# Redesigning a minibinder for a TadE-like protein

The target is a TadE-like protein from Peptococcaceae.

Target sequence: MAVLFVFIIHASWLYNNFQADRAARHGAVYLGTTNNYAKAKTVAENYLAKTQIFSRTKNVSVYWNGNSPACRVETSMKTFFPGIPKILNKNNPVWSKEVQIVKEAVAPGENRYINPSEYNWR

Starting binder sequence: SEADEAIQDLEDYADEMEPDLPKAIMLRLTARLLKREIKKDPSPKNLRMAAEIARAVIMMAENN

A model of the two together, with the target as the first chain:
């Protein structure tokens, strides 16, 4: 039974890592095509809100990393791991273990190198 | 049983949200797996642990 719970937490953690990376990719691509910081951030935030499991968004940042548009996503899972044994043992106070998930994606910016003036219209 | 009741609570919580959300799918999968495990081993200790896991998963869903 405890193995099942550990499996659920690890599967959710892996899934949330994958979706955070995809959210960052969406934000970076949107910034690269539109140069609209607010909308690019919103794109990543909306993707996270629709997809993540047992995880909350802490920060979404979009920026140009040199010639490449980028997005950094920070989320966290409050899993009660390793605190779950304490839940099952009612004599101990429950504590939550907060696991941070940080992903950064850089979108293809190679088209920016062909025409340097494209970066000046930021 | 306490286990059946806690698993039903988990399913009821999942029913309050859109069924195709990944969160709802994970909650229903968890309930399905817990039911399978208590069927394999219906001992009182295993039933209590299943109930506690169901409650912990609900708490994770509520606190994130």
């Amino acid at each position: 039974m405890a193995v099942l719970f550990v499996f659920i937490i690890h599967a959710s953690w892996l899934y949330n890592n994958f979706q955070a990376d995809r959210a960052a990719r969406h934000g970076a691509v949107y910034l690269g095509t539109t140069n609209n910081y607010a909308k690019a951030k919103t794109v990543a935030e909306n993707y996270l809100a629709k997809t993540q499991i047992f995880s909350r968004t802490k920060n979404v940042s979009v920026y140009w990393n040199g010639n490449s548009p980028a997005c950094r996503v920070e989320t966290s899972m409050k899993t009660f791991f390793p605190g779950i044994p304490k839940i099952l043992n009612k004599n101990n106070p429950v504590w939550s273990k907060e696991v941070q998930i940080v992903k950064e994606a850089v979108a293809p910016g190679e088209n920016r190198y062909i025409n340097p003036s494209e970066y000046n219209w930021r | 049983s306490e286990a059946d009741e806690a698993i039903q609570d988990l399913e009821d919580y999942a029913d309050e949200m859109e069924p195709d959300l990944p969160k709802a799918i994970m909650l229903r999968l968890t309930a399905r797996l817990l039911k399978r495990e208590i069927k394999k081993d219906p001992s009182p200790k295993n039933l209590r642990m299943a109930a506690e896991i169901a409650r912990a998963v609900i708490m994770m869903a509520e606190n994130n």

All structures and binding outcomes described here are computed predictions, not measurements.

## Isoleucine for Thr30, glutamate for Asn46

A binder with isoleucine in place of Thr30 and glutamate in place of Asn46 is disfavored by the calculation. Thr30 originally rests against target Ile8, while Asn46 only grazes target Met1. The variant cannot be placed reliably on the target, and neither mutation can be blamed alone. The starting sequence remains the working design.

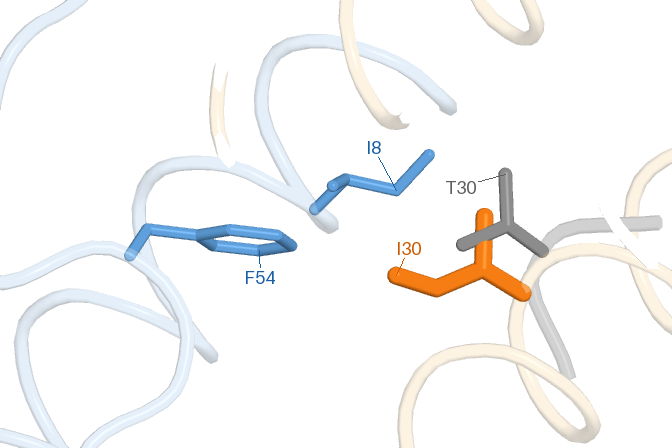
Isoleucine (orange) in place of Thr30 (gray), with target Ile8 and Phe54 (blue). Only one of the repeated predictions is pictured each time, with dashes for its possible hydrogen bonds; the text follows the consensus of the predictions, so the two can differ.

## Valine for Pro22

Valine in place of Pro22 is predicted to weaken binding greatly. The proline, at the start of binder helix 2, nestles against target Tyr15, Thr51 and Ile53. Valine yields no dependable binding arrangement, suggesting that hydrophobicity alone cannot replace the ring.

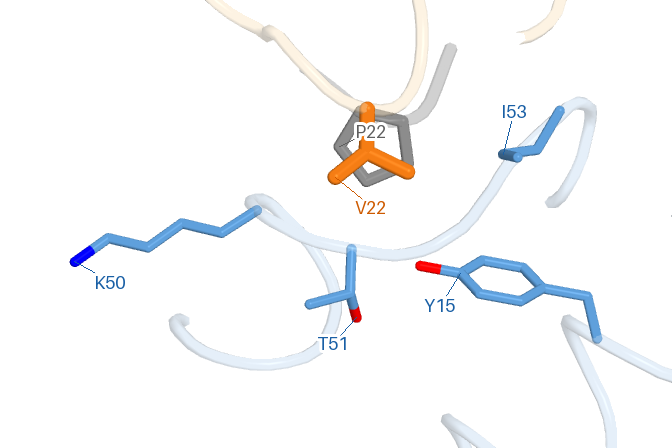
Valine in place of Pro22, overlaid on the earlier pose, with target Tyr15, Lys50, Thr51 and Ile53.

## Serine for Pro22

Serine in place of Pro22 is computed to be unfavorable. The binder's position is again uncertain. Small, polar serine probably supplies neither proline's nonpolar surface nor its backbone restraint.

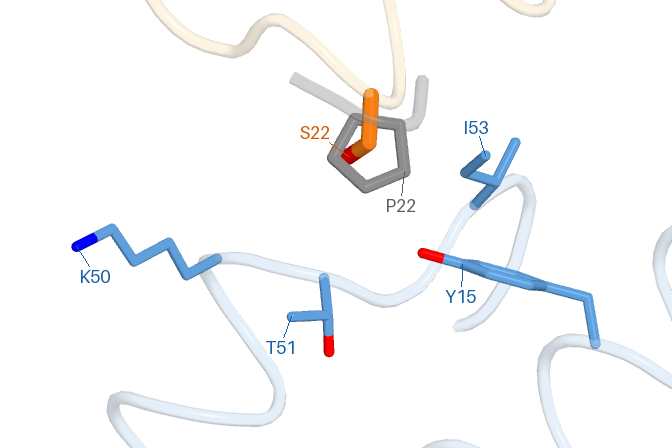
Serine in place of Pro22, with target Tyr15, Lys50, Thr51 and Ile53.

## Lysine for Glu37, serine for Ala61

With lysine in place of Glu37 and serine in place of Ala61, the modelled interface deteriorates sharply. Glu37 lies against target Met1, and Ala61, in helix 3, against target Phe54. Either the charge reversal or a hydroxyl beside the aromatic ring could be responsible, but there is no reliable complex to inspect.

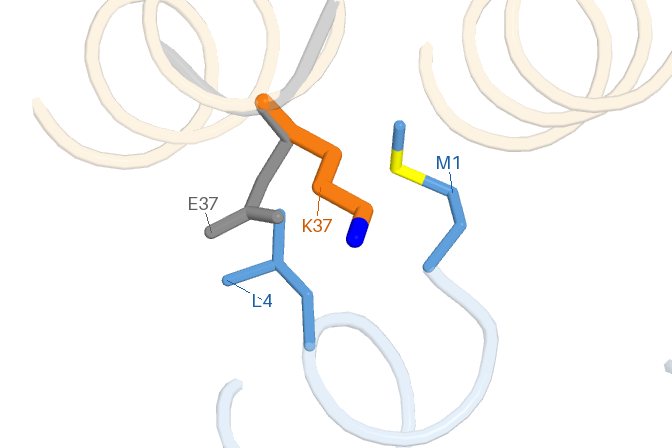
Lysine in place of Glu37, overlaid on the earlier pose, with target Met1 and Leu4.

## Isoleucine for Leu34

Isoleucine in place of Leu34 is predicted to strengthen binding greatly. This helix 2 side chain switches partners from target Leu4 to target Met1. Because the two amino acids are isomers, the gain plausibly comes from shape. It arrives even though Pro22 loses contact with target Ile53, and Glu52 with target Leu88. Ile34 enters the working design.

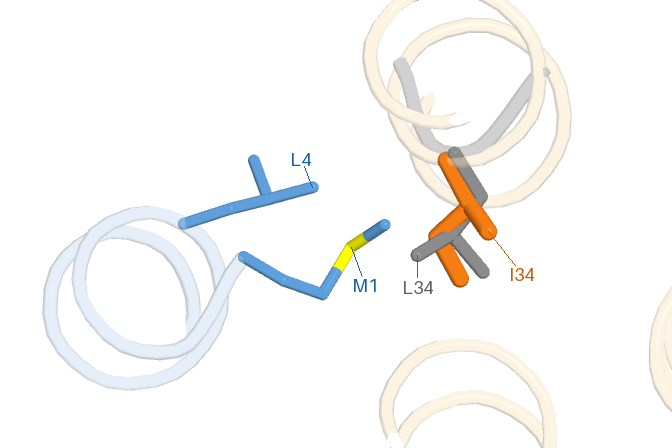
Isoleucine in place of Leu34, with target Met1 and Leu4.

## Serine for Ala56

The calculation strongly disfavors serine in place of Ala56. In helix 3, the alanine touches target Phe5 and Phe80. Serine keeps the first contact and trades the second for a hydrogen bond to that residue's backbone. Meanwhile Met26 separates from target Ile8, and Ile34 from target Met1. The new bond may not repay the cost of burying a hydroxyl among aromatic rings.

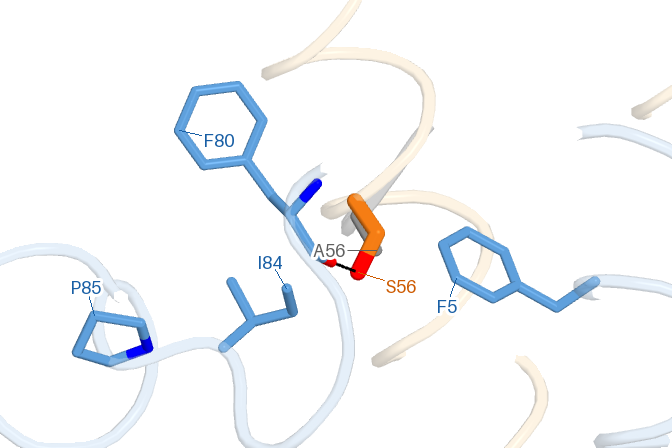
Serine in place of Ala56, with target Phe5, Phe80, Ile84 and Pro85.

## Aspartate for Glu37, glutamine for Met59

Combining aspartate in place of Glu37 with glutamine in place of Met59 is predicted to be very harmful. Glu37 meets target Met1 and Met59 meets target Phe80, whereas the variant finds no trustworthy placement. Both mutations reduce nonpolar surface, a possible cause, though their effects cannot be separated.

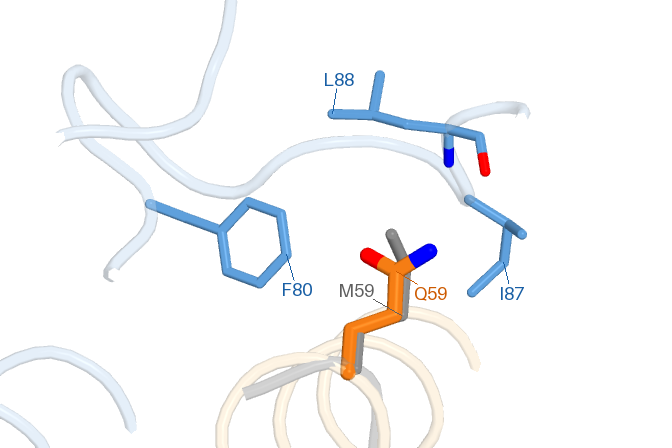
Glutamine in place of Met59, overlaid on the earlier pose, with target Phe80, Ile87 and Leu88.

## Glutamate for Leu21, serine for Asn63

The design with glutamate in place of Leu21 and serine in place of Asn63 is computed to be unfavorable. Loop residue Leu21 brushes target Lys50, but glutamate finds no lasting partner despite its complementary charge. Position 63 retains its backbone hydrogen bond to target Arg56. The cost may be indirect, since Met26 loses target Ile8 and Leu27 loses target Phe54.

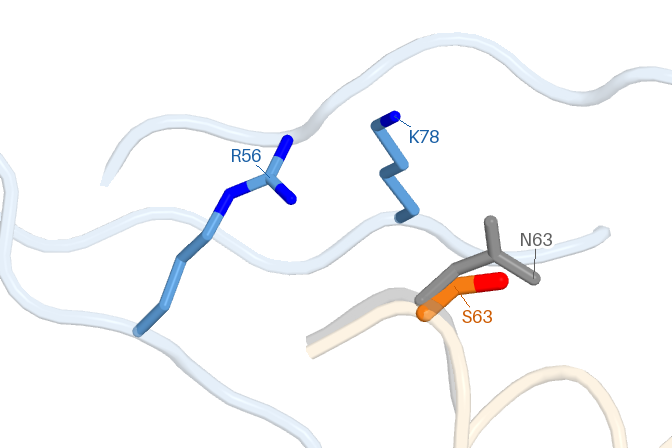
Serine in place of Asn63, with target Arg56 and Lys78.

## Methionine for Lys23, leucine for Ile34

Together, methionine in place of Lys23 and leucine in place of Ile34 leave predicted binding about the same. Lys23 hardly reaches target Ile53, while methionine lies against both it and target Phe54. Position 34 swings back from target Met1 to Leu4. Since leucine there was much less favorable earlier, Met23 may be offsetting the reversal. The working design keeps Lys23 and Ile34.

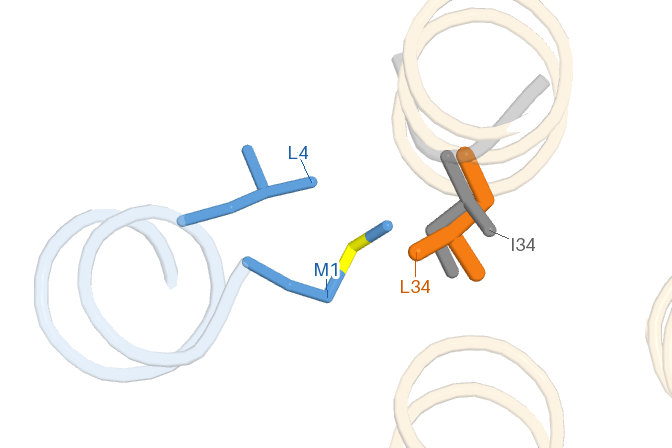
Leucine in place of Ile34, with target Met1 and Leu4.

## Glutamine for Lys23, valine for Thr30

With glutamine in place of Lys23 and valine in place of Thr30, the modelled interface improves. Unlike lysine, glutamine settles against target Ile53 and Phe54 and hydrogen-bonds to the latter's backbone. Valine keeps threonine's contact with target Ile8, offering that nonpolar partner a methyl instead of a hydroxyl. Pro22 also regains target Ile53, although Met26 loses target Ile8. Either mutation could supply the gain, and both join the working design.

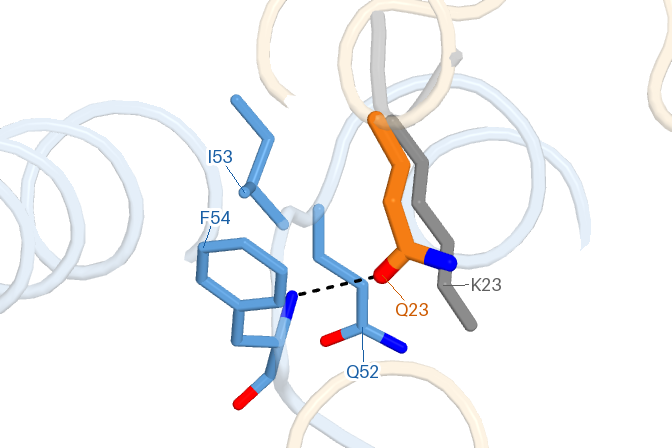
Glutamine in place of Lys23, with target Gln52, Ile53 and Phe54.

## Lysine for Arg28

Lysine in place of Arg28 is predicted to be harmless, with no clear gain. Neither side chain consistently reaches the target from this helix 2 position, and the charge is preserved. Met49 loses a contact with target Ile84 at little apparent cost. Arg28 stays.

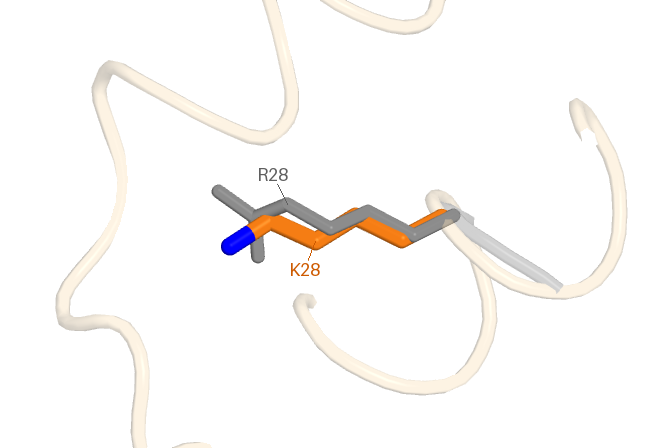
Lysine in place of Arg28, with no target residue near enough to draw.

## Methionine for Ile53

Methionine in place of the binder's Ile53 is favored by the calculation. From helix 3, isoleucine touches target Met1 and Phe5; methionine keeps both and adds target Leu4. Its longer, flexible chain probably fits this hydrophobic helix face better, even as Ala50, Val57 and Met59 give up contacts with target Met1, Phe5 and Pro93, respectively. Met53 is carried forward.

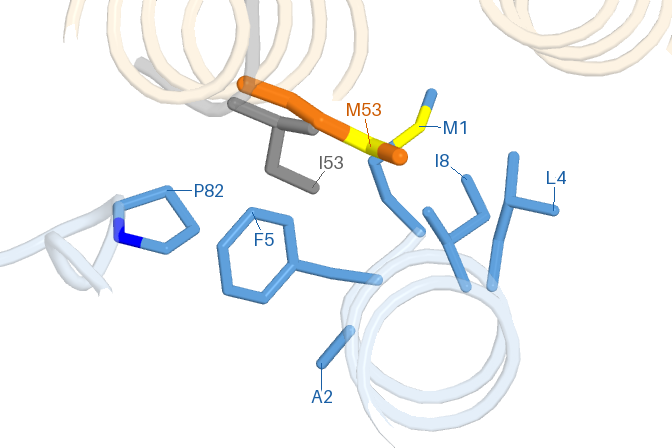
Methionine in place of binder Ile53, with target residues including Met1, Leu4 and Phe5.

## Asparagine for Gln23

Asparagine in place of Gln23 is predicted to weaken binding severely. The shorter amide still hydrogen-bonds to the backbone of target Phe54 but no longer rests against target Ile53 and Phe54. The hydrogen bond alone appears insufficient.

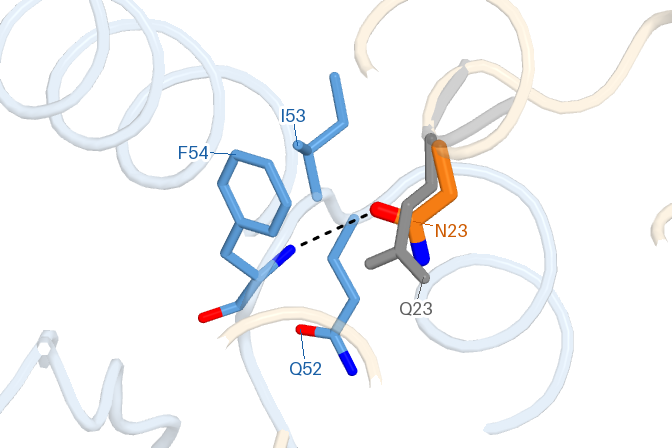
Asparagine in place of Gln23, with target Gln52, Ile53 and Phe54.

## Tyrosine for Leu33

Tyrosine in place of Leu33 is computed to be highly unfavorable. Both residues touch target Leu4 from helix 2, so the contacts do not explain the result. The larger, rigid ring may simply fit poorly.

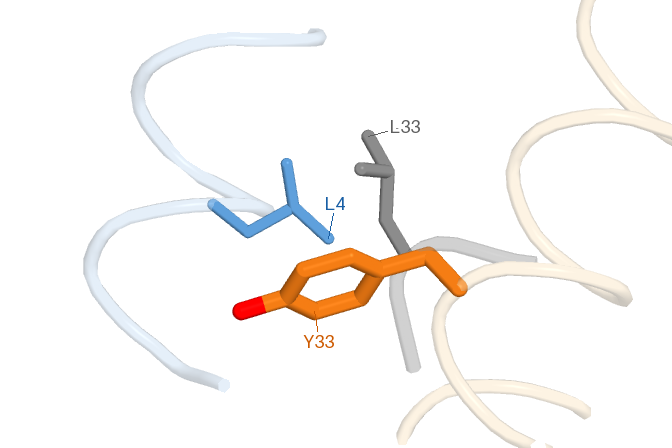
Tyrosine in place of Leu33, with target Leu4.

## Isoleucine for Gln23, leucine for Ala50

Given isoleucine in place of Gln23 and leucine in place of Ala50, the modelled interface deteriorates markedly. Isoleucine still meets target Phe54 but lacks the hydrogen bond and the contact with target Ile53. Leucine engages target Met1, which alanine only skims, yet Leu27, Val30 and Asn64 lose target Phe54, Ile8 and Ser55, respectively. Either mutation may have shifted the fit.

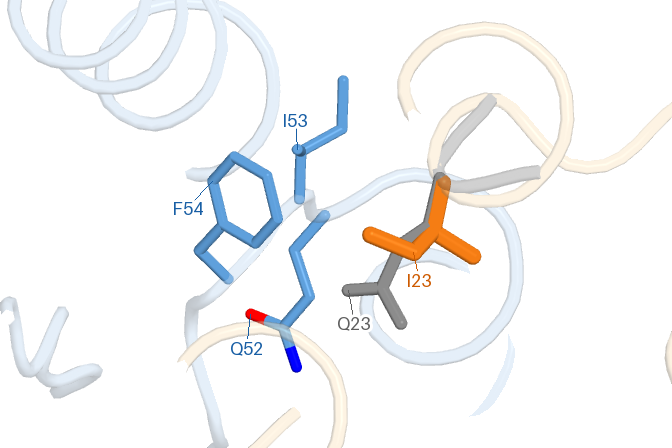
Isoleucine in place of Gln23, with target Gln52, Ile53 and Phe54.

## Leucine for Pro22

Leucine in place of Pro22 is strongly disfavored by the calculation. It keeps target Thr51 and Ile53 and gains a main-chain hydrogen bond with target Lys50, but loses target Tyr15. Neighboring Leu21 also slips off target Lys50. As with valine and serine, proline's compact, rigid ring seems to be missed.

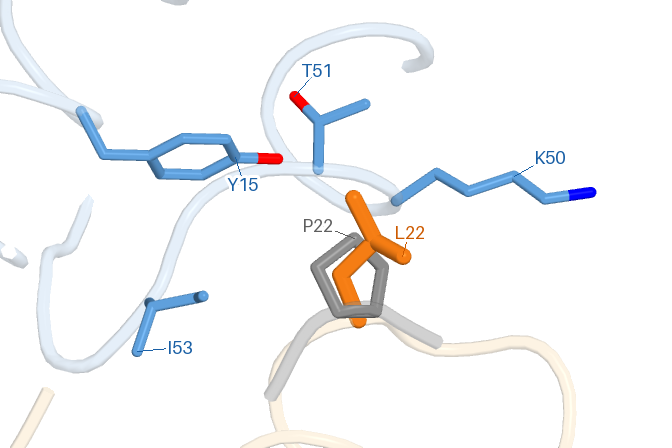
Leucine in place of Pro22, with target Tyr15, Lys50, Thr51 and Ile53.

## Leucine for Gln23

Leucine in place of Gln23 is predicted to be harmful. It touches target Phe54 but forfeits the hydrogen bond and target Ile53, while Pro22 parts from target Tyr15. Read alongside asparagine, this suggests that glutamine's value lies in combining reach with a polar tip.

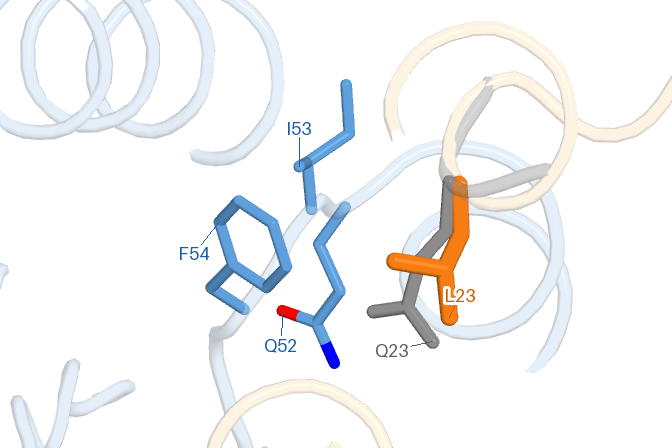
Leucine in place of Gln23, with target Gln52, Ile53 and Phe54.

## Asparagine for Leu27

Asparagine in place of Leu27 is predicted to weaken binding greatly. Leucine leans on target Phe54 from helix 2, and asparagine scarcely reaches it. The binder's terminal Asn64 also loses its hydrogen bonds to the backbone of target Phe54 and Lys78. Nonpolar contact here may help hold those bonds in position.

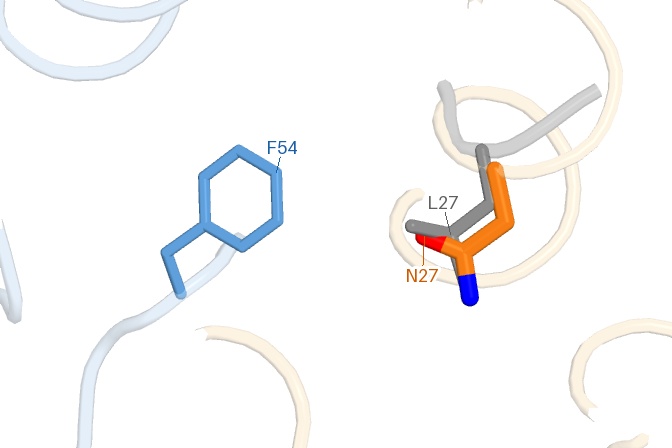
Asparagine in place of Leu27, with target Phe54.

## The design with Gln23, Val30, Ile34 and Met53

The best design overall has glutamine in place of Lys23, valine in place of Thr30, isoleucine in place of Leu34 and methionine in place of Ile53. The calculation strongly favors it over the start, and its interface is predicted with confidence.

Final binder sequence: SEADEAIQDLEDYADEMEPDLPQAIMLRLVARLIKREIKKDPSPKNLRMAAEMARAVIMMAENN

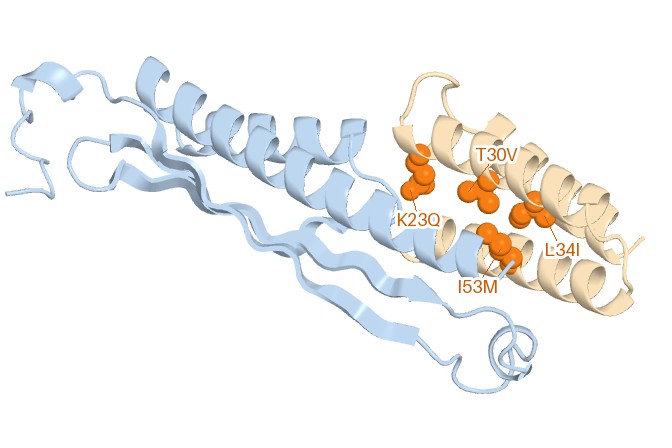
The final complex, with the target pale blue, the binder pale orange and the mutated side chains as orange spheres.

## What the predictions favor against this target

Along the target's first helix, the predictions favor nonpolar side chains of the right shape: binder Ile34 against target Met1, Leu33 against target Leu4, Val30 against target Ile8, and flexible Met53 spanning target Met1, Leu4 and Phe5. Small Ala56 sits beside target Phe5, and Met59 covers target Phe80.

Target Phe54 is the other hub, surrounded by binder Met26, Leu27, Val57, Met60 and Ala61. Binder Gln23 and Asn64 both lie against it and hydrogen-bond to its backbone. Nearby, proline is the preferred residue among those tried at binder position 22, facing target Tyr15, Thr51 and Ile53.

The predictions argue against replacing Pro22, shortening Gln23 or exchanging it for a branched hydrophobe, enlarging Leu33 to tyrosine, and putting small polar residues at binder positions 27 or 56. Changes to Glu37, Met59 and Ala61 deserve caution, though each is tested only in a pair. Hydrogen bonds appear worthwhile when they accompany close nonpolar contact, and a poor trade when they displace it.